Engineer: The target is a bacterial FCP1 homology domain-containing protein, possibly just one domain, and the binder is a nanobody.

Target: MDKKPRRHPELDSGSSIDSRFRGNDSKEGMTKPTVLLDVDNTIFDREAVRKIEGKLIDANYGNGAGRRFRQIIEEVRKDVGWGDIKEASIRFARERGSSDYASALAVFLELPFSQYWRPHAKELVEYLAANFNLIIFSDGDDTFQKEKIEKLGLYKKAREVIISRSKIELFFGFSKKYHGKLIIIDDRPKVIEEAKRLLGNVITIWIKHGRHAQGYERVNADLETTDLKEVVQYLKSNHSKDY

Starting nanobody: EVQLVESGGGLVQAGDSLRLSCTASGRTSSIFLTAWFRQAPGKEREFVSVIISFLGKTDYADSVRGRFSISADSAKNTVYLQMNSLKPEDTAVYYCAVSNILSKDSLGDPDYYDHWGQGTQVTVSS

Predicted starting complex, target first:
């Protein structure tokens, strides 16, 4: 017989550890539905930001440099499995005869993230944080996503933040970790499809945005919308609590 | 994917100080939390301290608050536990652990930590 590490009374009675992190936490957080909220192209306009990244690199390094940087990101992705922007910055600097990778990296870390909220996204996040166990669930480069999530103020709003290299691989663990109803909000059709297949008690909300929506007739989500206000309306009508 | 090496343990007298180090390698950019736990003979593993390096936030078990201090040197991928005013009851194997998930609940729960070091012995004689 192994240990019983999930004895909630001990964790609750040891609340001195948790008290510094209990901002707006409710005593009913253990019974609220859990929302797994995607960031890029769901609440944050990653496509719009991508367009300015190349221009900012060009402004600092000359015409064509942004295109070359993007090529280097793809070379890094092929070599190490993800688009590591620090490694890309190092390679970019090196091929230009420099050891100064920090200048190129800073372009990405100093992007004006807060200007690129999608319409009504702030209201959605406030609603979710107040009424659900909100989890930020994002794929991407660890450093870039951490900076983005920080600058958007999402660490203060979410109960948990998860940055993954493959969301789908984590779904099996989520059904065991989060009992009760799960809600997943994501722009990627494959994530929605696999959530329905791999998770039991799940509500799927597909945010139709940009090129991820092209080529898909439907993903059989419980809600499919381009409008984040509709997500709030849907949740209020179907999953709001009058306890 | 993440490997942890603890160092700095040893035998000291009550009242002495000791500094433990936990150096991470591999995908260190994925780390949200670094914590110290300890396990005395015949007892359950217990929480000591945690740091969220990129937010600059720390927390401590009540039994060590005011005596122990956790800090980080991100350039070296190293987290330190400074242990002052050591007591015989601090005798234990000390473990470094990390989590790739930032959770505001259950920071003292070993089950939230994905990777563990092998431990370093701290012995405090009276």

Where is the site?

Analyst: It spans the target's helical residues Asp142, Lys146 and Tyr155, the strand from Glu160 to Ile163, and nearby loops. Numbering is sequential along each chain, not by antibody convention. Every structure, and every gain, loss or tie, is computed rather than measured.

Engineer: What does p.Phe32Leu + p.Ile101Thr do to the nanobody?

Analyst: Predicted affinity falls sharply. Phe32 in CDR1 packs against the target's Lys146, Tyr155, Val161 and Ile163, and Ile101 in CDR3 against its Ile162. Both replacements offer less nonpolar surface, but the mutant cannot be placed reliably.

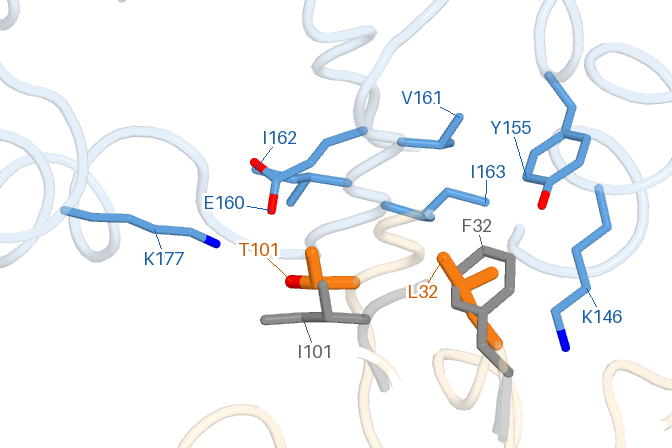
Mutations p.Phe32Leu + p.Ile101Thr near target Tyr155 and Ile162, with old side chains gray, new ones orange and target residues blue. Dashes in these pictures mark polar contacts in a single prediction; the text goes by what most predictions agree on, which may be fewer bonds.

Engineer: And p.Ile31Leu + p.Phe32Tyr?

Analyst: It is predicted to bind far more weakly, with an uncertain pose. Ile31 originally hydrogen-bonds to the target's Lys146 through backbone. Tyr32 might push a hydroxyl into a nonpolar patch, though either mutation could be responsible.

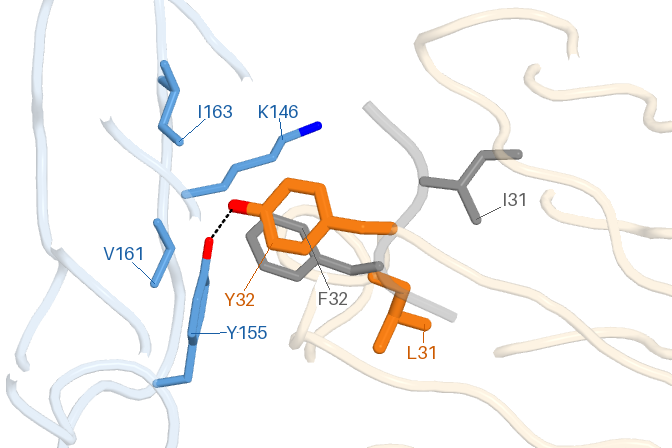
Mutations p.Ile31Leu + p.Phe32Tyr near target Lys146, Tyr155 and Ile163.

Engineer: What about p.Asp111Leu in CDR3?

Analyst: Predicted affinity is essentially unchanged, so it is not kept. Aspartate grazes the target's Arg6; in a shifted pose, leucine grazes its Arg20. The position looks peripheral.

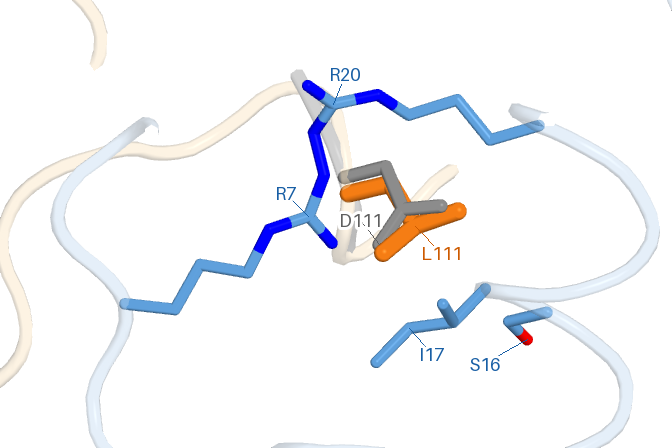
Mutation p.Asp111Leu near target Arg7 and Arg20, with the old binder overlaid on the new pose.

Engineer: How does p.Ser103Gln + p.Leu107Met fare?

Analyst: It is predicted to destabilize the complex. In the starting CDR3, Ser103 hydrogen-bonds to the target's Glu160 and Leu107 rests on its Phe21. Longer side chains may fit poorly, but no dependable pose shows this.

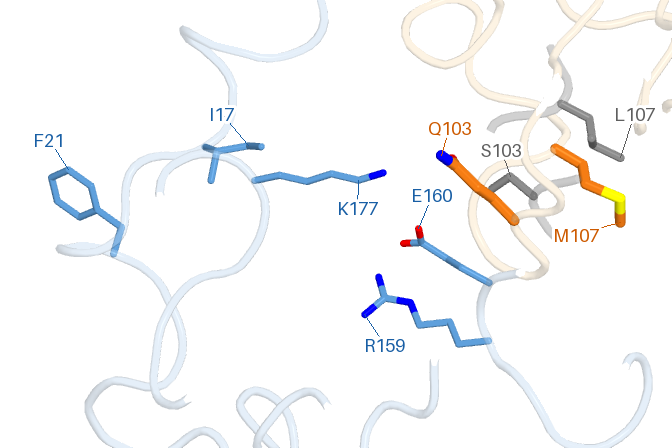
Mutations p.Ser103Gln + p.Leu107Met near target Phe21 and Glu160.

Engineer: And p.Ile31Tyr + p.Phe54Tyr?

Analyst: Predicted affinity decreases greatly. The pair adds bulk beside the target's Lys146 and a hydroxyl where CDR2's Phe54 meets its Tyr155. With the pose unresolved, the cause stays open.

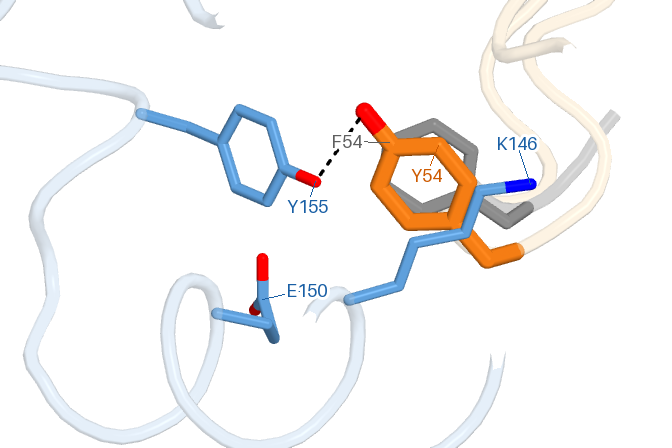
Mutation p.Phe54Tyr near target Lys146, Glu150 and Tyr155.

Engineer: What happens with p.Ser29Val + p.Leu102Ile?

Analyst: The mutant is predicted to bind much worse, and its placement is unclear. Valine lacks the hydroxyl with which Ser29 can hydrogen-bond to the target's Asp142. CDR3's Leu102 packs on target Tyr155 and pairs backbones with Val161, which isoleucine's earlier branching might disturb.

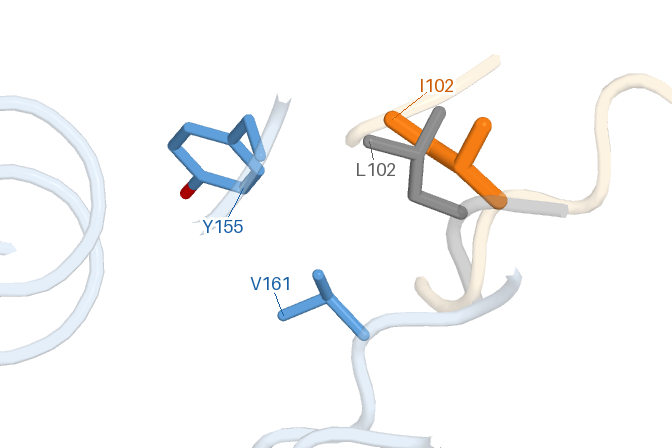
Mutation p.Leu102Ile, overlaid on the earlier pose, near target Tyr155 and Val161.

Engineer: And p.Phe32Leu + p.Asp105Lys?

Analyst: Predicted affinity falls steeply, with no trustworthy pose. Besides losing the ring at 32, the binder puts a positive charge where Asp105 forms a salt bridge with the target's Arg159. Their effects cannot be separated.

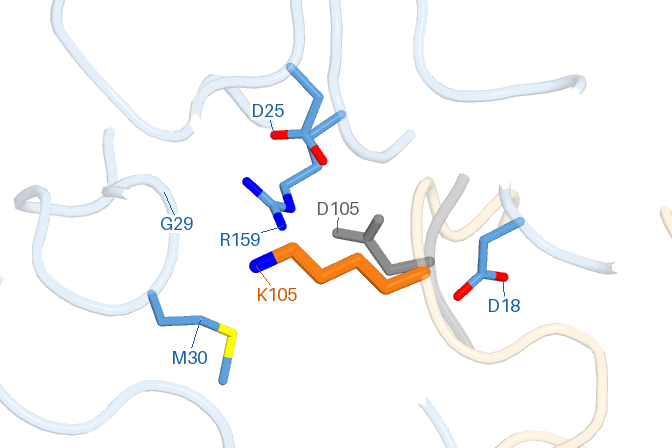
Mutation p.Asp105Lys, overlaid on the earlier pose, near target Asp25 and Arg159.

Engineer: What about p.Lys104Glu alone?

Analyst: It is predicted to destabilize the complex severely. CDR3's Lys104 hydrogen-bonds to the backbone of target Tyr155, Lys156 and Ala158. Glutamate cannot donate to those carbonyls, a likely explanation, although its own pose is uncertain.

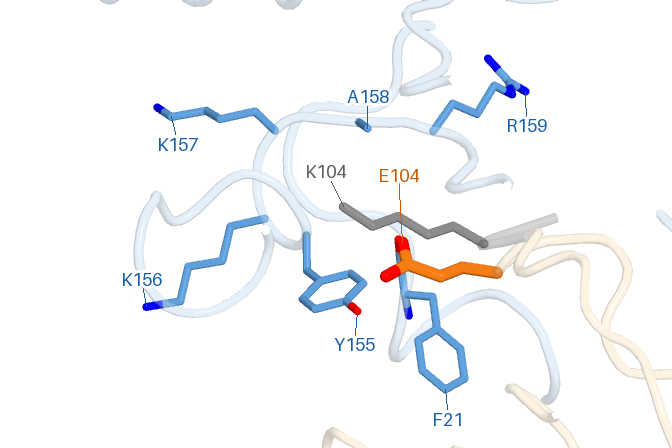
Mutation p.Lys104Glu, overlaid on the earlier pose, near target Tyr155, Lys156 and Ala158.

Engineer: And p.Phe54Asn + p.Asp105Thr?

Analyst: Predicted affinity decreases. The binder gives up a ring against target Tyr155 and a charge facing Arg159. Either could matter, and no reliable pose emerges.

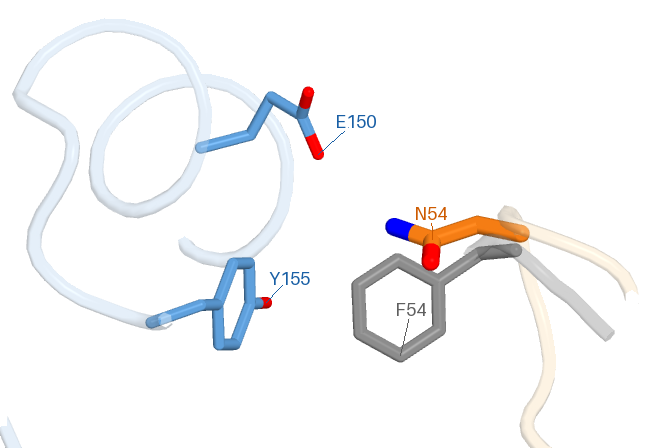
Mutation p.Phe54Asn, overlaid on the earlier pose, near target Glu150 and Tyr155.

Engineer: What does p.Ser30Arg + p.Ile52Lys do?

Analyst: It is predicted to bind far worse, so the start remains the running best. Ser30 makes a backbone hydrogen bond with target Asp142, while CDR2's Ile52 only brushes Phe21. Arginine might be repelled by the target's Arg165, but the modelled placement is too doubtful to tell.

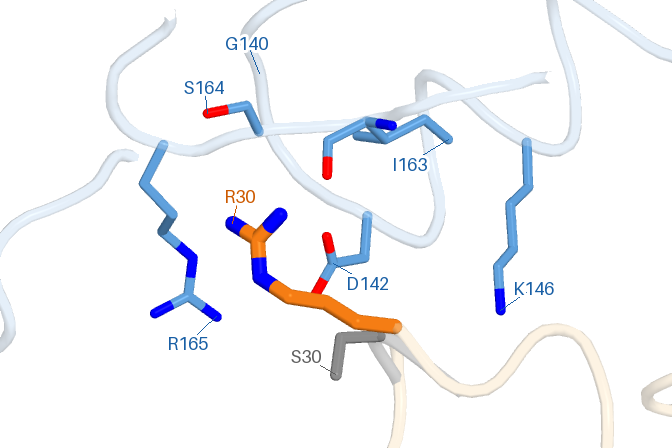
Mutation p.Ser30Arg, overlaid on the earlier pose, near target Asp142 and Arg165.

Engineer: And p.Leu102Tyr?

Analyst: Predicted affinity rises sharply, making this the running best. Tyrosine keeps leucine's contact with target Tyr155 and backbone pairing with Val161, and also packs on Val161. The broad ring probably covers this patch better. As the pose shifts, the binder's Lys104 gains packing on Arg159 but loses its bond to Ala158, and Ser103 stops packing on Glu160.

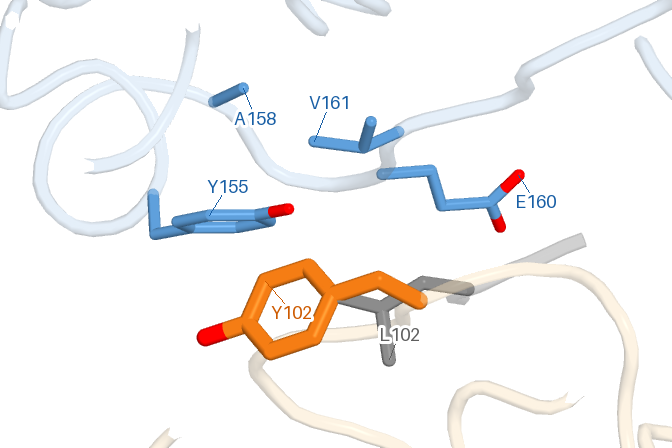
Mutation p.Leu102Tyr near target Tyr155, Glu160 and Val161.

Engineer: On that background, what about p.Phe32Met + p.Asp109Asn?

Analyst: The mutant is predicted to bind more tightly, and both mutations carry forward. The pose moves, and Met32 retains packing on target Lys146 and Ile163 but not Tyr155. Position 109 in CDR3 has no persistent contact before or after. Flexible methionine may fit well, or removing a charge may help; neither is isolated.

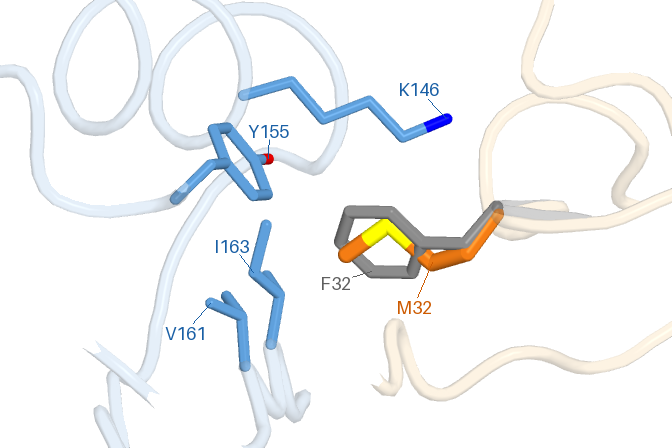
Mutation p.Phe32Met near target Lys146, Tyr155 and Ile163, with the old binder overlaid on the new pose.

Engineer: And p.Ser106Arg + p.Tyr112Val in CDR3?

Analyst: Predicted affinity increases, and both join the running best. Position 106 has no lasting contact either way, and Val112 loses tyrosine's faint touch on target Arg20. The pose shifts, and binder Asp105 loses its salt bridge with Arg159. These contacts do not explain the gain.

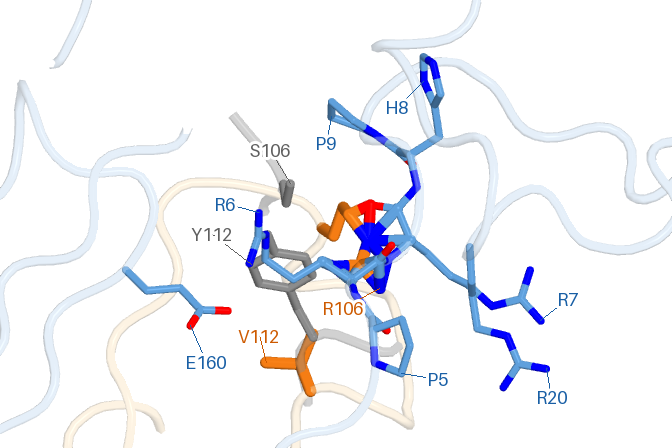
Mutations p.Ser106Arg + p.Tyr112Val near target Arg7, Arg20 and Glu160.

Engineer: How does p.Ser30Asp fare?

Analyst: Predicted affinity falls a long way. Serine's backbone bond to target Asp142 gives way to a salt bridge with Arg165, but aspartate also sits near the like-charged Asp141. In the shifted pose, binder Arg27 loses its salt bridge with Asp142, and Tyr102 and Lys104 lose bonds to the backbone of Tyr155 and Lys156, respectively. The new bridge apparently cannot compensate.

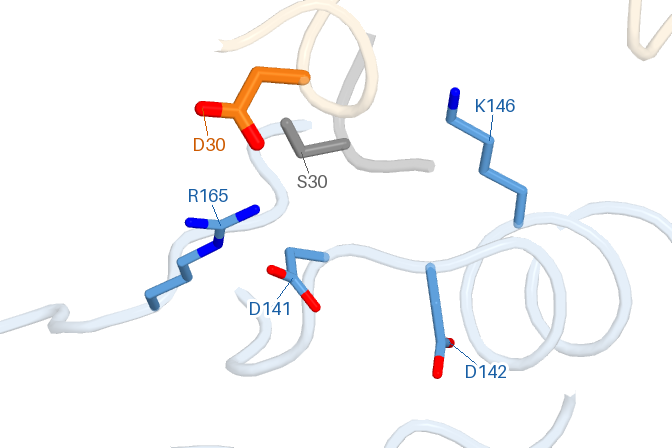
Mutation p.Ser30Asp near target Asp141, Asp142 and Arg165.

Engineer: And p.Leu55Phe + p.Tyr102Leu?

Analyst: It is predicted to bind much more weakly. In CDR2, either residue at 55 packs on target Glu150 and Tyr155. Leu102 lacks the contacts tyrosine by now makes with Glu160 and the Tyr155 backbone. The pose shifts, restoring the Asp105 bridge to target Arg159. Given its earlier solo result, losing Tyr102 is the likelier cause.

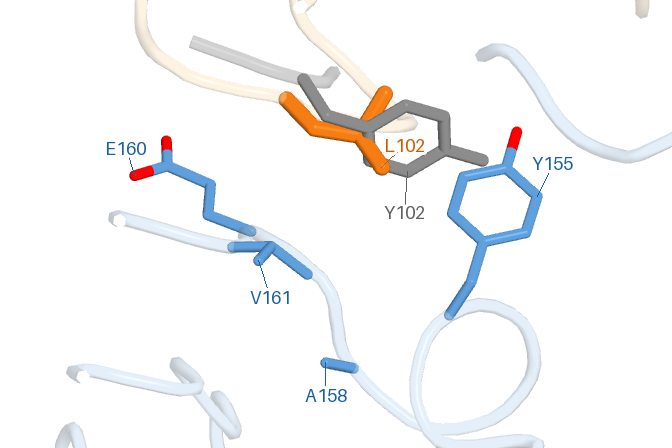
Mutation p.Tyr102Leu near target Tyr155, Glu160 and Val161.

Engineer: Which design is best overall?

Analyst: The one carrying p.Phe32Met + p.Leu102Tyr + p.Ser106Arg + p.Asp109Asn + p.Tyr112Val. It is predicted to bind far better than the start, with a confidently modelled interface in which Asn109 now touches target Arg7.

Final nanobody: EVQLVESGGGLVQAGDSLRLSCTASGRTSSIMLTAWFRQAPGKEREFVSVIISFLGKTDYADSVRGRFSISADSAKNTVYLQMNSLKPEDTAVYYCAVSNIYSKDRLGNPDVYDHWGQGTQVTVSS

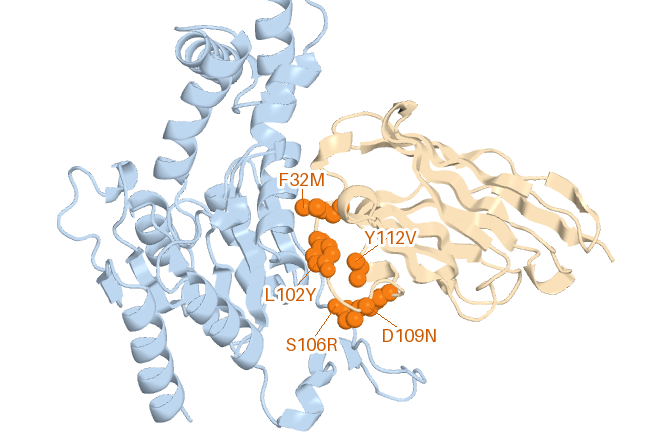
The final complex, with the target pale blue, the binder pale orange and side chains differing from the start as orange spheres.

Engineer: What does this target want from a binder?

Analyst: The predictions most clearly favor tyrosine at binder position 102, lying against target Tyr155 and Val161, and lysine at 104, donating to the target's backbone. Around these they favor nonpolar packing: Met32 on target Lys146 and Ile163, Phe54 and Leu55 on Tyr155, and Ile101 on Ile162, although those positions change only in pairs. Near target Asp142, they favor retaining Arg27 and the small, polar Ser29 and Ser30.

They argue against acidic side chains at 30 or 104 and against returning to leucine at 102. Salt bridges alone are a poor guide: predicted affinity rises as one disappears and falls as another forms.